# Substitutions in a minibinder against an MmcQ/YjbR family protein

The target was an MmcQ/YjbR family DNA-binding protein from Actinomyces.

Target sequence: MTAPLRRSPRPDGSSRRVDEATAAARRDELMAKAASLPGAWAGHKPEWDIPVASVGPRLFLLLIPHTDGRLLANVKLDPEDVVAVRAAFEWVEPGFHQSKRHWVSIDLTSPDYRTDEATAMVEDSYRLVLSLLTRRVREAVLLADAAGSPARPTWQW

Starting binder: MSEKERKRELLREMAREMRRRGIEVDPDTVTEDEALDLFSEFGIDEVKRMLSPEAYAFFKRLMRR

All structures and binding effects described here were computed, and none was measured.

## Trial 1: phenylalanine 42 to leucine

In the binder's second helix, Phe42 only grazed the target's Trp48 and Pro57. Changing it to leucine was predicted to stabilize the complex, and this variant became the template, the design on which further substitutions were made.

Leu42 still brushed Trp48. Nearby, the binder's Asp37 gained a salt bridge with target Arg58, and its Glu41 packed against target Leu59. The smaller side chain may have let the helix settle more favorably.

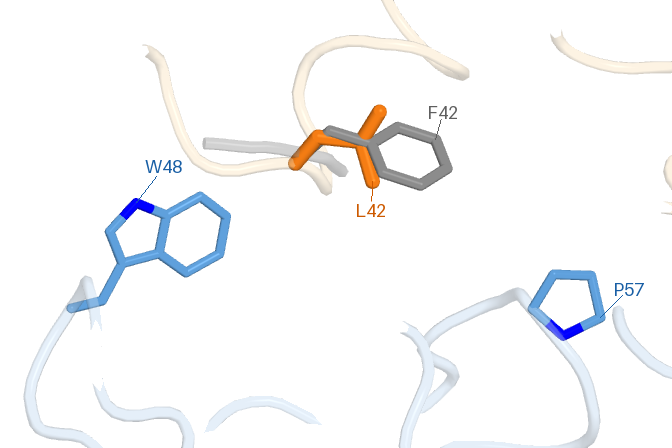
Phenylalanine 42 (gray) to leucine (orange), with target Trp48 and Pro57 (blue). Here and below, any dashes link polar atoms that lie close in one sampled model; the description keeps to bonds found in a majority of the models.

## Trial 2: glutamate 24 to threonine, leucine 42 to valine, glutamate 46 to tyrosine

The binder's loop residue Glu24 shared a backbone hydrogen bond with target Leu132 and rested on Thr134. Leu42 skimmed target Trp48, while Glu46, in the third helix, had no stable contact in this template. Predicted affinity fell, and the template was kept.

Thr24 retained the backbone bond and added hydrogen bonds to the target backbone from Leu132 to Thr134. Neither Val42 nor Tyr46 engaged the target steadily. The extra bonds were evidently not enough, though no single substitution could be blamed.

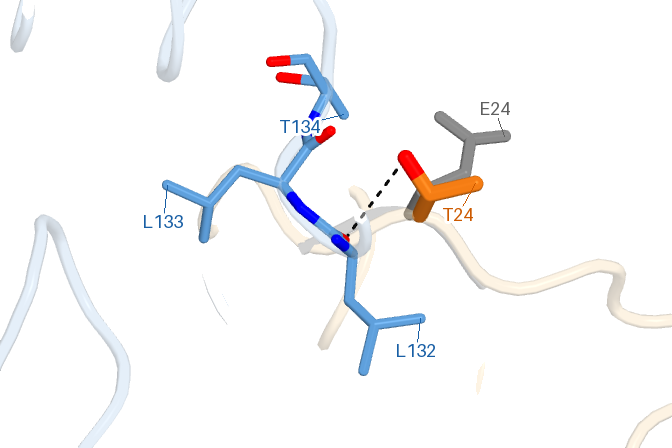
Glutamate 24 to threonine, with target Leu132, Leu133 and Thr134.

## Trial 3: glycine 22 to glutamine, glutamate 41 to tryptophan, glycine 43 to histidine

The binder's Gly22 hydrogen-bonded through its backbone to target Thr134, and Gly43, in another loop, lightly touched target Glu47. Binder Glu41 formed a salt bridge with target Arg58, packed on Leu59 and hydrogen-bonded to its backbone. Computed binding dropped sharply, so all three substitutions were discarded.

The variant could not be placed reliably on the target. Tryptophan cannot supply the negative charge that paired with Arg58, and replacing glycines can strain loops, so either effect may have contributed.

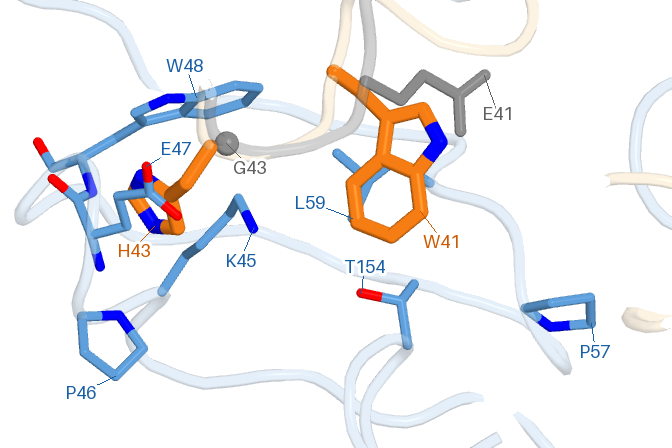
Glutamate 41 to tryptophan and glycine 43 to histidine, overlaid on the earlier pose near target Glu47, Trp48, Pro57 and Leu59.

## Trial 4: leucine 42 to threonine, arginine 49 to histidine, lysine 60 to arginine

Of these binder residues, only Leu42 reached the target, at the edge of Trp48; Arg49 and Lys60 lay in the third and fourth helices. The modelled interface improved, and the variant became the template.

Thr42 made a backbone hydrogen bond to target Lys45, while His49 and Arg60 found no lasting partner. In the binder's first helix, Arg20 gained a backbone hydrogen bond to target Arg136, and Arg21 packed on Pro57. Binder Glu41 paired with target Lys76 as Asp37 lost its salt bridges. The gain may have reflected this broader rearrangement, which could not be traced to one substitution.

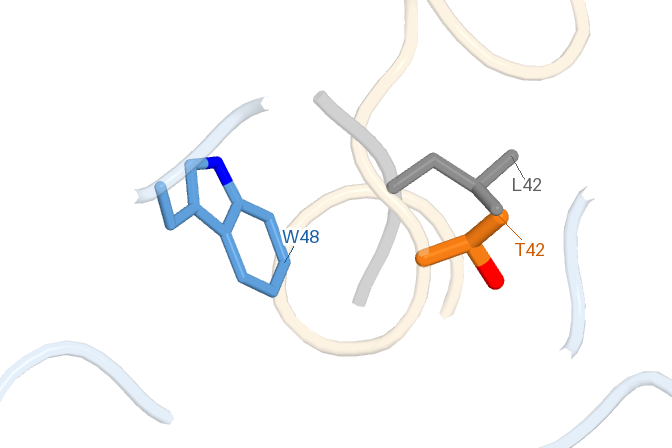
Leucine 42 to threonine, with target Trp48.

## Trial 5: threonine 42 to leucine, methionine 50 to leucine, phenylalanine 58 to leucine

The binder's Thr42 held the backbone bond to target Lys45, whereas its Met50 and Phe58, in the third and fourth helices, had no steady contacts. The result was a predicted loss, and the template stood.

Leu42 merely grazed target Trp48, and the other new leucines stayed clear of the interface. Binder Asp37 recovered its salt bridges, but Arg20 and Arg21 let go of the target. Loosening of the first helix's hold may have outweighed that recovery.

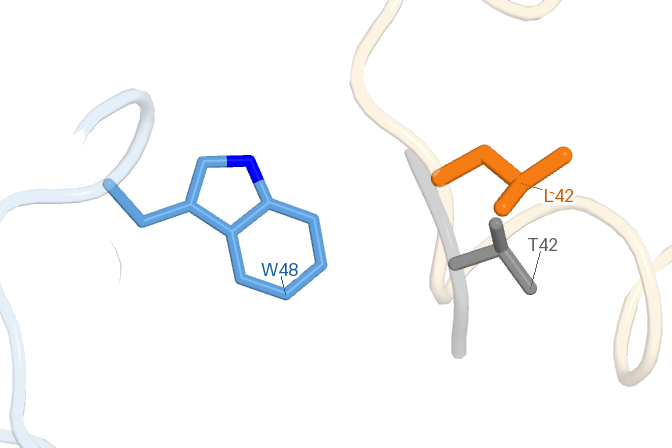
Threonine 42 to leucine, with target Trp48.

## Trial 6: phenylalanine 58 to leucine

Here the binder's Phe58, which made no consistent target contact, was changed alone. This was predicted to destabilize the complex greatly and was not retained.

Leu58 did not engage the target either, yet the binder's Arg20 and Arg21 again lost their contacts, while its Asp37 and Leu38 made backbone hydrogen bonds to target Arg58. The aromatic ring may have supported the binder's own helical packing. Its removal could also account for the previous trial's loss.

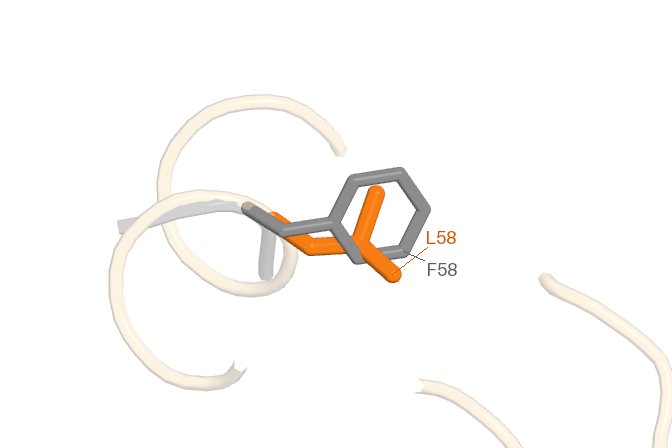
Phenylalanine 58 to leucine, with the earlier binder overlaid on the new pose and no target residue close enough to draw.

## Trial 7: arginine 20 to leucine, leucine 38 to alanine, glutamate 46 to leucine

Binder Arg20 made its backbone bond to target Arg136, and Leu38 lightly touched target Arg58. In this template, binder Glu46 formed a salt bridge with target Lys45, sat near the like-charged Glu47, and packed and hydrogen-bonded against Thr154 and Trp155. Predicted affinity fell steeply, leaving the template unchanged.

Leu20, Ala38 and Leu46 only brushed target Arg136, Arg58 and Trp155, respectively. Losing the polar contacts of Glu46 was a plausible cause, although the substitutions were not separated.

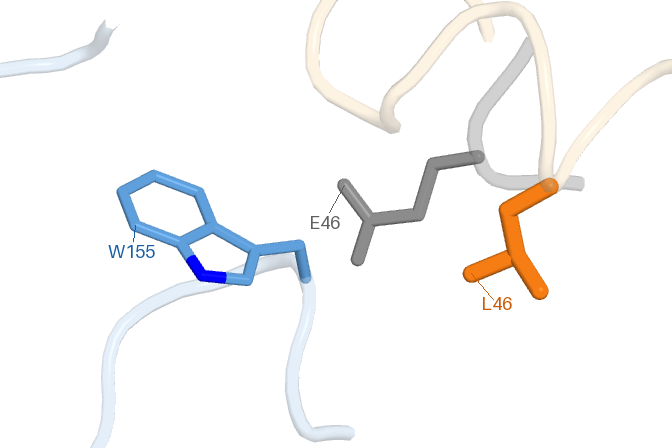
Glutamate 46 to leucine beside target Trp155, with the earlier binder overlaid on the new pose.

## Trial 8: arginine 64 to glutamate

Arg64, near the end of the binder's fourth helix, had no regular partner on the target. Computed binding went down when its charge was reversed, and the template stayed.

Glu64 likewise made no steady contact. Elsewhere, binder Arg21, Glu41 and Thr42 lost hydrogen bonds to the target, while Asp37 gained a salt bridge with target Lys76. The contacts did not explain how this position caused those shifts.

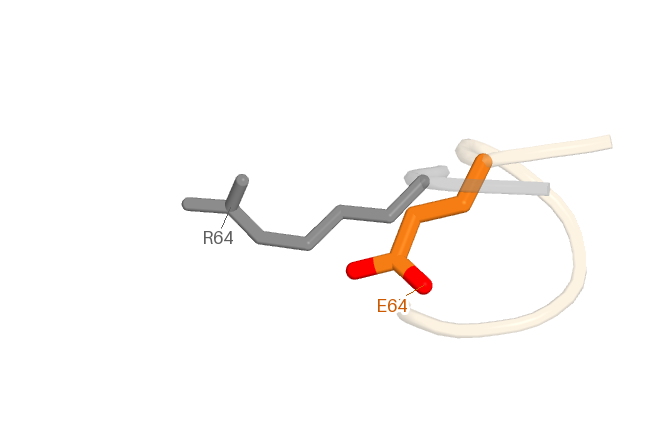
Arginine 64 to glutamate, with no target residue close enough to draw.

## Trial 9: aspartate 37 to glutamine

In this template, the binder's Asp37 made only glancing contact with target Ser99 and His102. The modelled interface deteriorated severely with glutamine, which was dropped.

No trustworthy pose emerged. Aspartate had paired with target Lys76 or Arg58 in several other designs, so its negative charge probably mattered even without a steady salt bridge. Glutamine's extra length may also have been hard to accommodate.

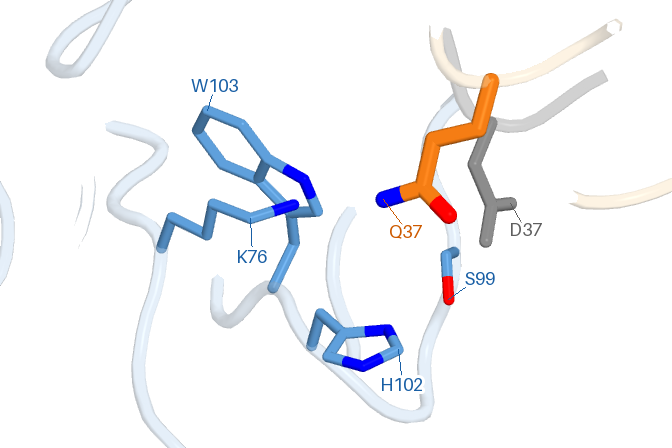
Aspartate 37 to glutamine, overlaid on the earlier pose near target Lys76, Ser99, His102 and Trp103.

## Trial 10: leucine 10 to alanine, threonine 42 to leucine, methionine 63 to leucine

The binder's Leu10 and Met63, in the first and fourth helices, had no stable target contacts, while Thr42 bonded through the backbone to target Lys45. A large predicted loss followed, and none of the changes was kept.

Leu42 skimmed target Trp48 and Pro57, and Ala10 and Leu63 stayed off the interface. Binder Asp37 gained contacts, but Arg20 and Arg21 lost theirs. Altered packing within the binder may have displaced its first helix.

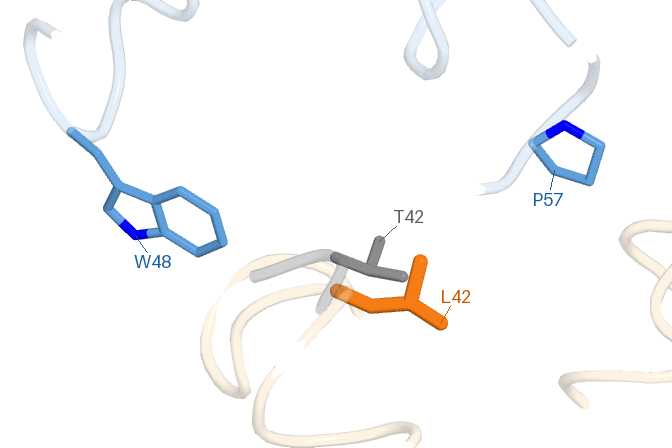
Threonine 42 to leucine, with target Trp48 and Pro57.

## Trial 11: arginine 21 to tyrosine

The binder's Arg21 lay against target Pro57 and hydrogen-bonded to the backbone of Thr154. Tyrosine was predicted to destabilize the complex, so arginine remained.

Tyr21 preserved both interactions and also packed on target Trp157. However, binder Thr42 lost its bond to target Lys45, and Glu46 lost its bond to the Trp155 backbone. Fitting the rigid ring may have come at their expense.

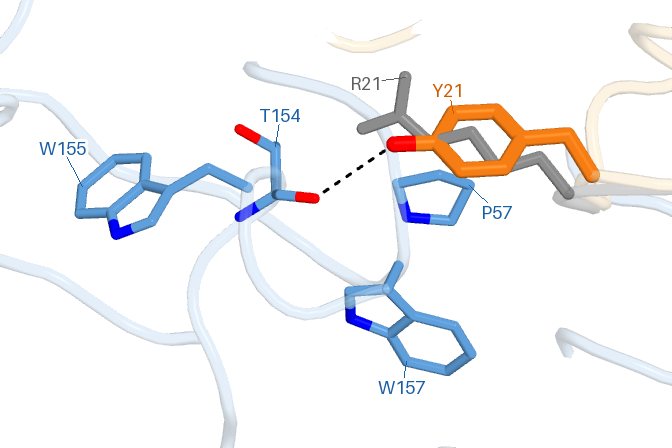
Arginine 21 to tyrosine, with target Pro57, Thr154, Trp155 and Trp157.

## Trial 12: glutamate 46 to serine

Binder Glu46 linked target Lys45 with Thr154 and Trp155, despite lying close to the negative Glu47. With serine in its place, computed binding went far down, and the template was retained.

Ser46 made just a slight contact with target Glu47. Serine was probably too short to span the site, and it had no charge to offer Lys45. Relieving the possible repulsion from Glu47 did not compensate.

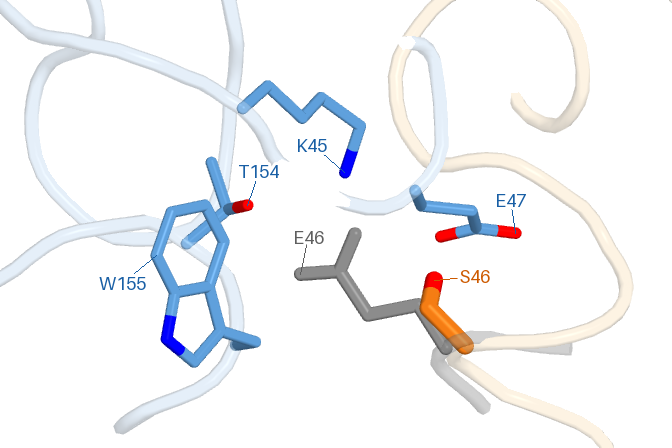
Glutamate 46 to serine, with target Lys45, Glu47, Thr154 and Trp155.

## Trial 13: glutamate 46 to asparagine

The same binder glutamate, with its salt bridge and hydrogen bonds, was next exchanged for a neutral amide. Predicted affinity again fell a long way, and glutamate stayed.

Asn46 only grazed target Lys45, Glu47 and Trp155. Together with the serine result, this suggested that polarity alone was insufficient and that the position needed glutamate's charge, its reach, or both.

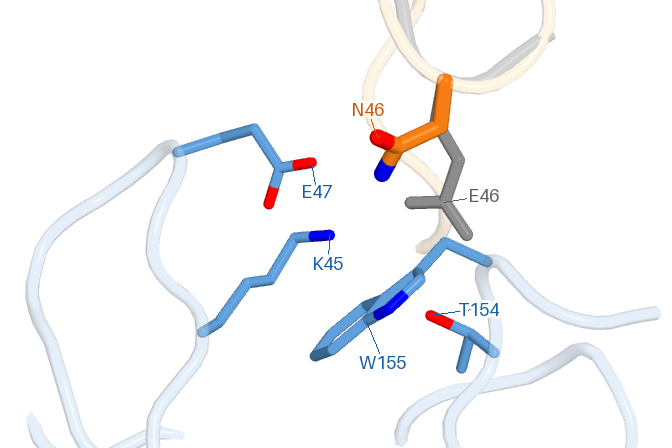
Glutamate 46 to asparagine, with target Lys45, Glu47, Thr154 and Trp155.

## Trial 14: threonine 42 to leucine, methionine 50 to leucine, arginine 64 to glutamate

Among these binder residues, only Thr42 had a steady contact, its backbone bond to target Lys45. The combination gave a predicted gain and became the template.

Leu42 brushed target Trp48 and Pro57, while Leu50 and Glu64 made no lasting contact. Binder Asp37 took over from Glu41 the salt bridge with target Lys76 and the hydrogen bond to Trp103, and it packed on Ser99. Binder Asp45 no longer lay close to the like-charged target Glu47.

Asp37 had made similar contacts in losing variants, but here Arg20 and Arg21 also kept their hydrogen bonds, which may have helped. Since Glu64 alone had been a predicted loss, its effect seemed to depend on the accompanying substitutions.

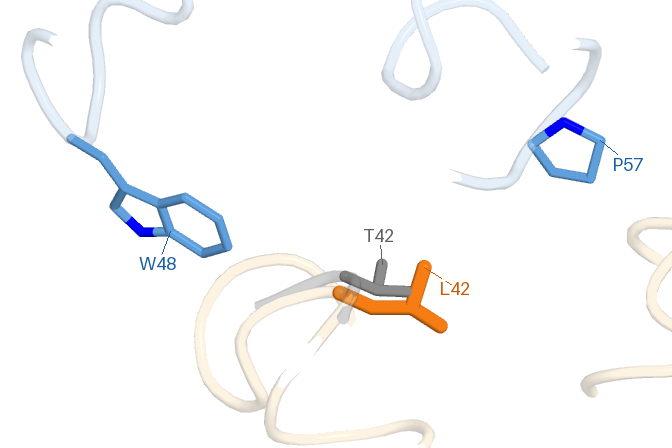
Threonine 42 to leucine, with target Trp48 and Pro57.

## Trial 15: isoleucine 23 to methionine, glutamate 24 to alanine, aspartate 37 to tyrosine

In the binder's first loop, Ile23 packed on target Pro57 and Arg58, and Glu24 rested on Leu132 and shared a backbone bond with it. Binder Asp37 engaged target Lys76, Ser99 and Trp103. These substitutions were predicted to destabilize the complex severely and were set aside.

The variant's position on the target was too uncertain to assign contacts. As with glutamine, removing the charge at position 37 was a likely contributor, though the loop changes could also have mattered.

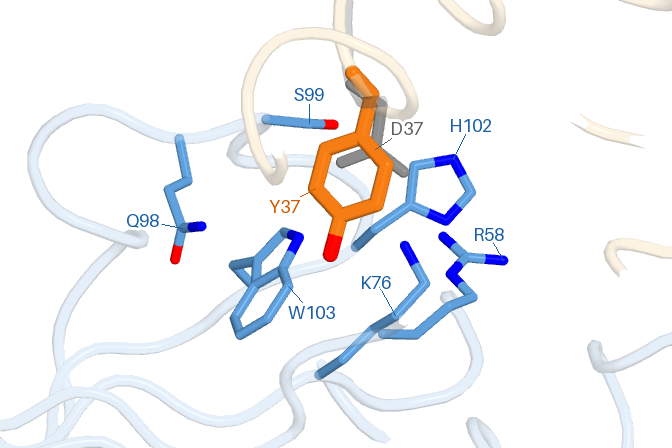
Aspartate 37 to tyrosine, overlaid on the earlier pose near target Arg58, Lys76, Ser99 and Trp103.

## Trial 16: arginine 19 to leucine, isoleucine 23 to asparagine, leucine 38 to tryptophan

Binder Arg19 lightly touched target Thr134 and Arg136, Ile23 lay against Pro57 and Arg58, and Leu38 grazed Arg58. The modelled interface deteriorated greatly, so the template was kept.

Leu19 had no steady contact. Asn23 hydrogen-bonded to target Arg58 and, like Trp38, packed against it, but no longer covered Pro57. Binder Arg20 also lost its bond to target Arg136. Giving up nonpolar packing or crowding Arg58 may have been responsible.

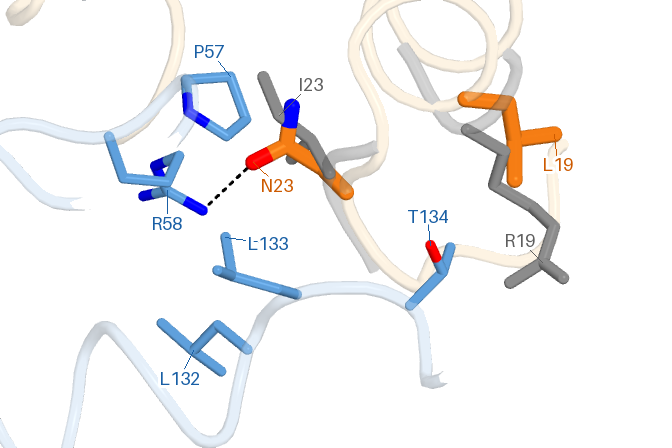
Isoleucine 23 to asparagine and arginine 19 to leucine, with target Pro57, Arg58, Leu132, Leu133 and Thr134.

## The final design and what the predictions favored

The best design came from trial 14, with a confidently modelled interface and predicted binding far above the start. It carried phenylalanine 42 to leucine, arginine 49 to histidine, methionine 50 to leucine, lysine 60 to arginine and arginine 64 to glutamate.

Final binder: MSEKERKRELLREMAREMRRRGIEVDPDTVTEDEALDLFSELGIDEVKHLLSPEAYAFFRRLMER

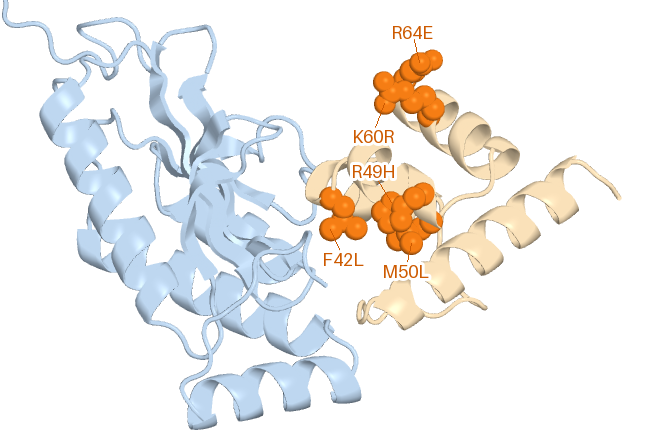
The final complex, with the target pale blue, the binder pale orange and the side chains that differ from the start as orange spheres.

The predictions favored acidic binder residues facing the target's basic ones: Asp37 at Lys76, Glu41 at Arg58 and Glu46 at Lys45. Single substitutions supported this at positions 37 and 46, while Glu41 was changed only in combination.

The binder's first helix and loop carried the rest of the interface. Its Arg20, Gly22 and Glu24 made backbone bonds to target Arg136, Thr134 and Leu132, Arg21 reached the Thr154 backbone, and nonpolar Ile23 covered Pro57 and Arg58. At position 42, leucine was preferred to phenylalanine, while its merit against threonine remained unresolved.

The changes to avoid, by these predictions, were neutralizing the binder's acidic anchors, putting tyrosine at position 21, and replacing binder Phe58 with leucine, even though that residue made no steady contact with the target.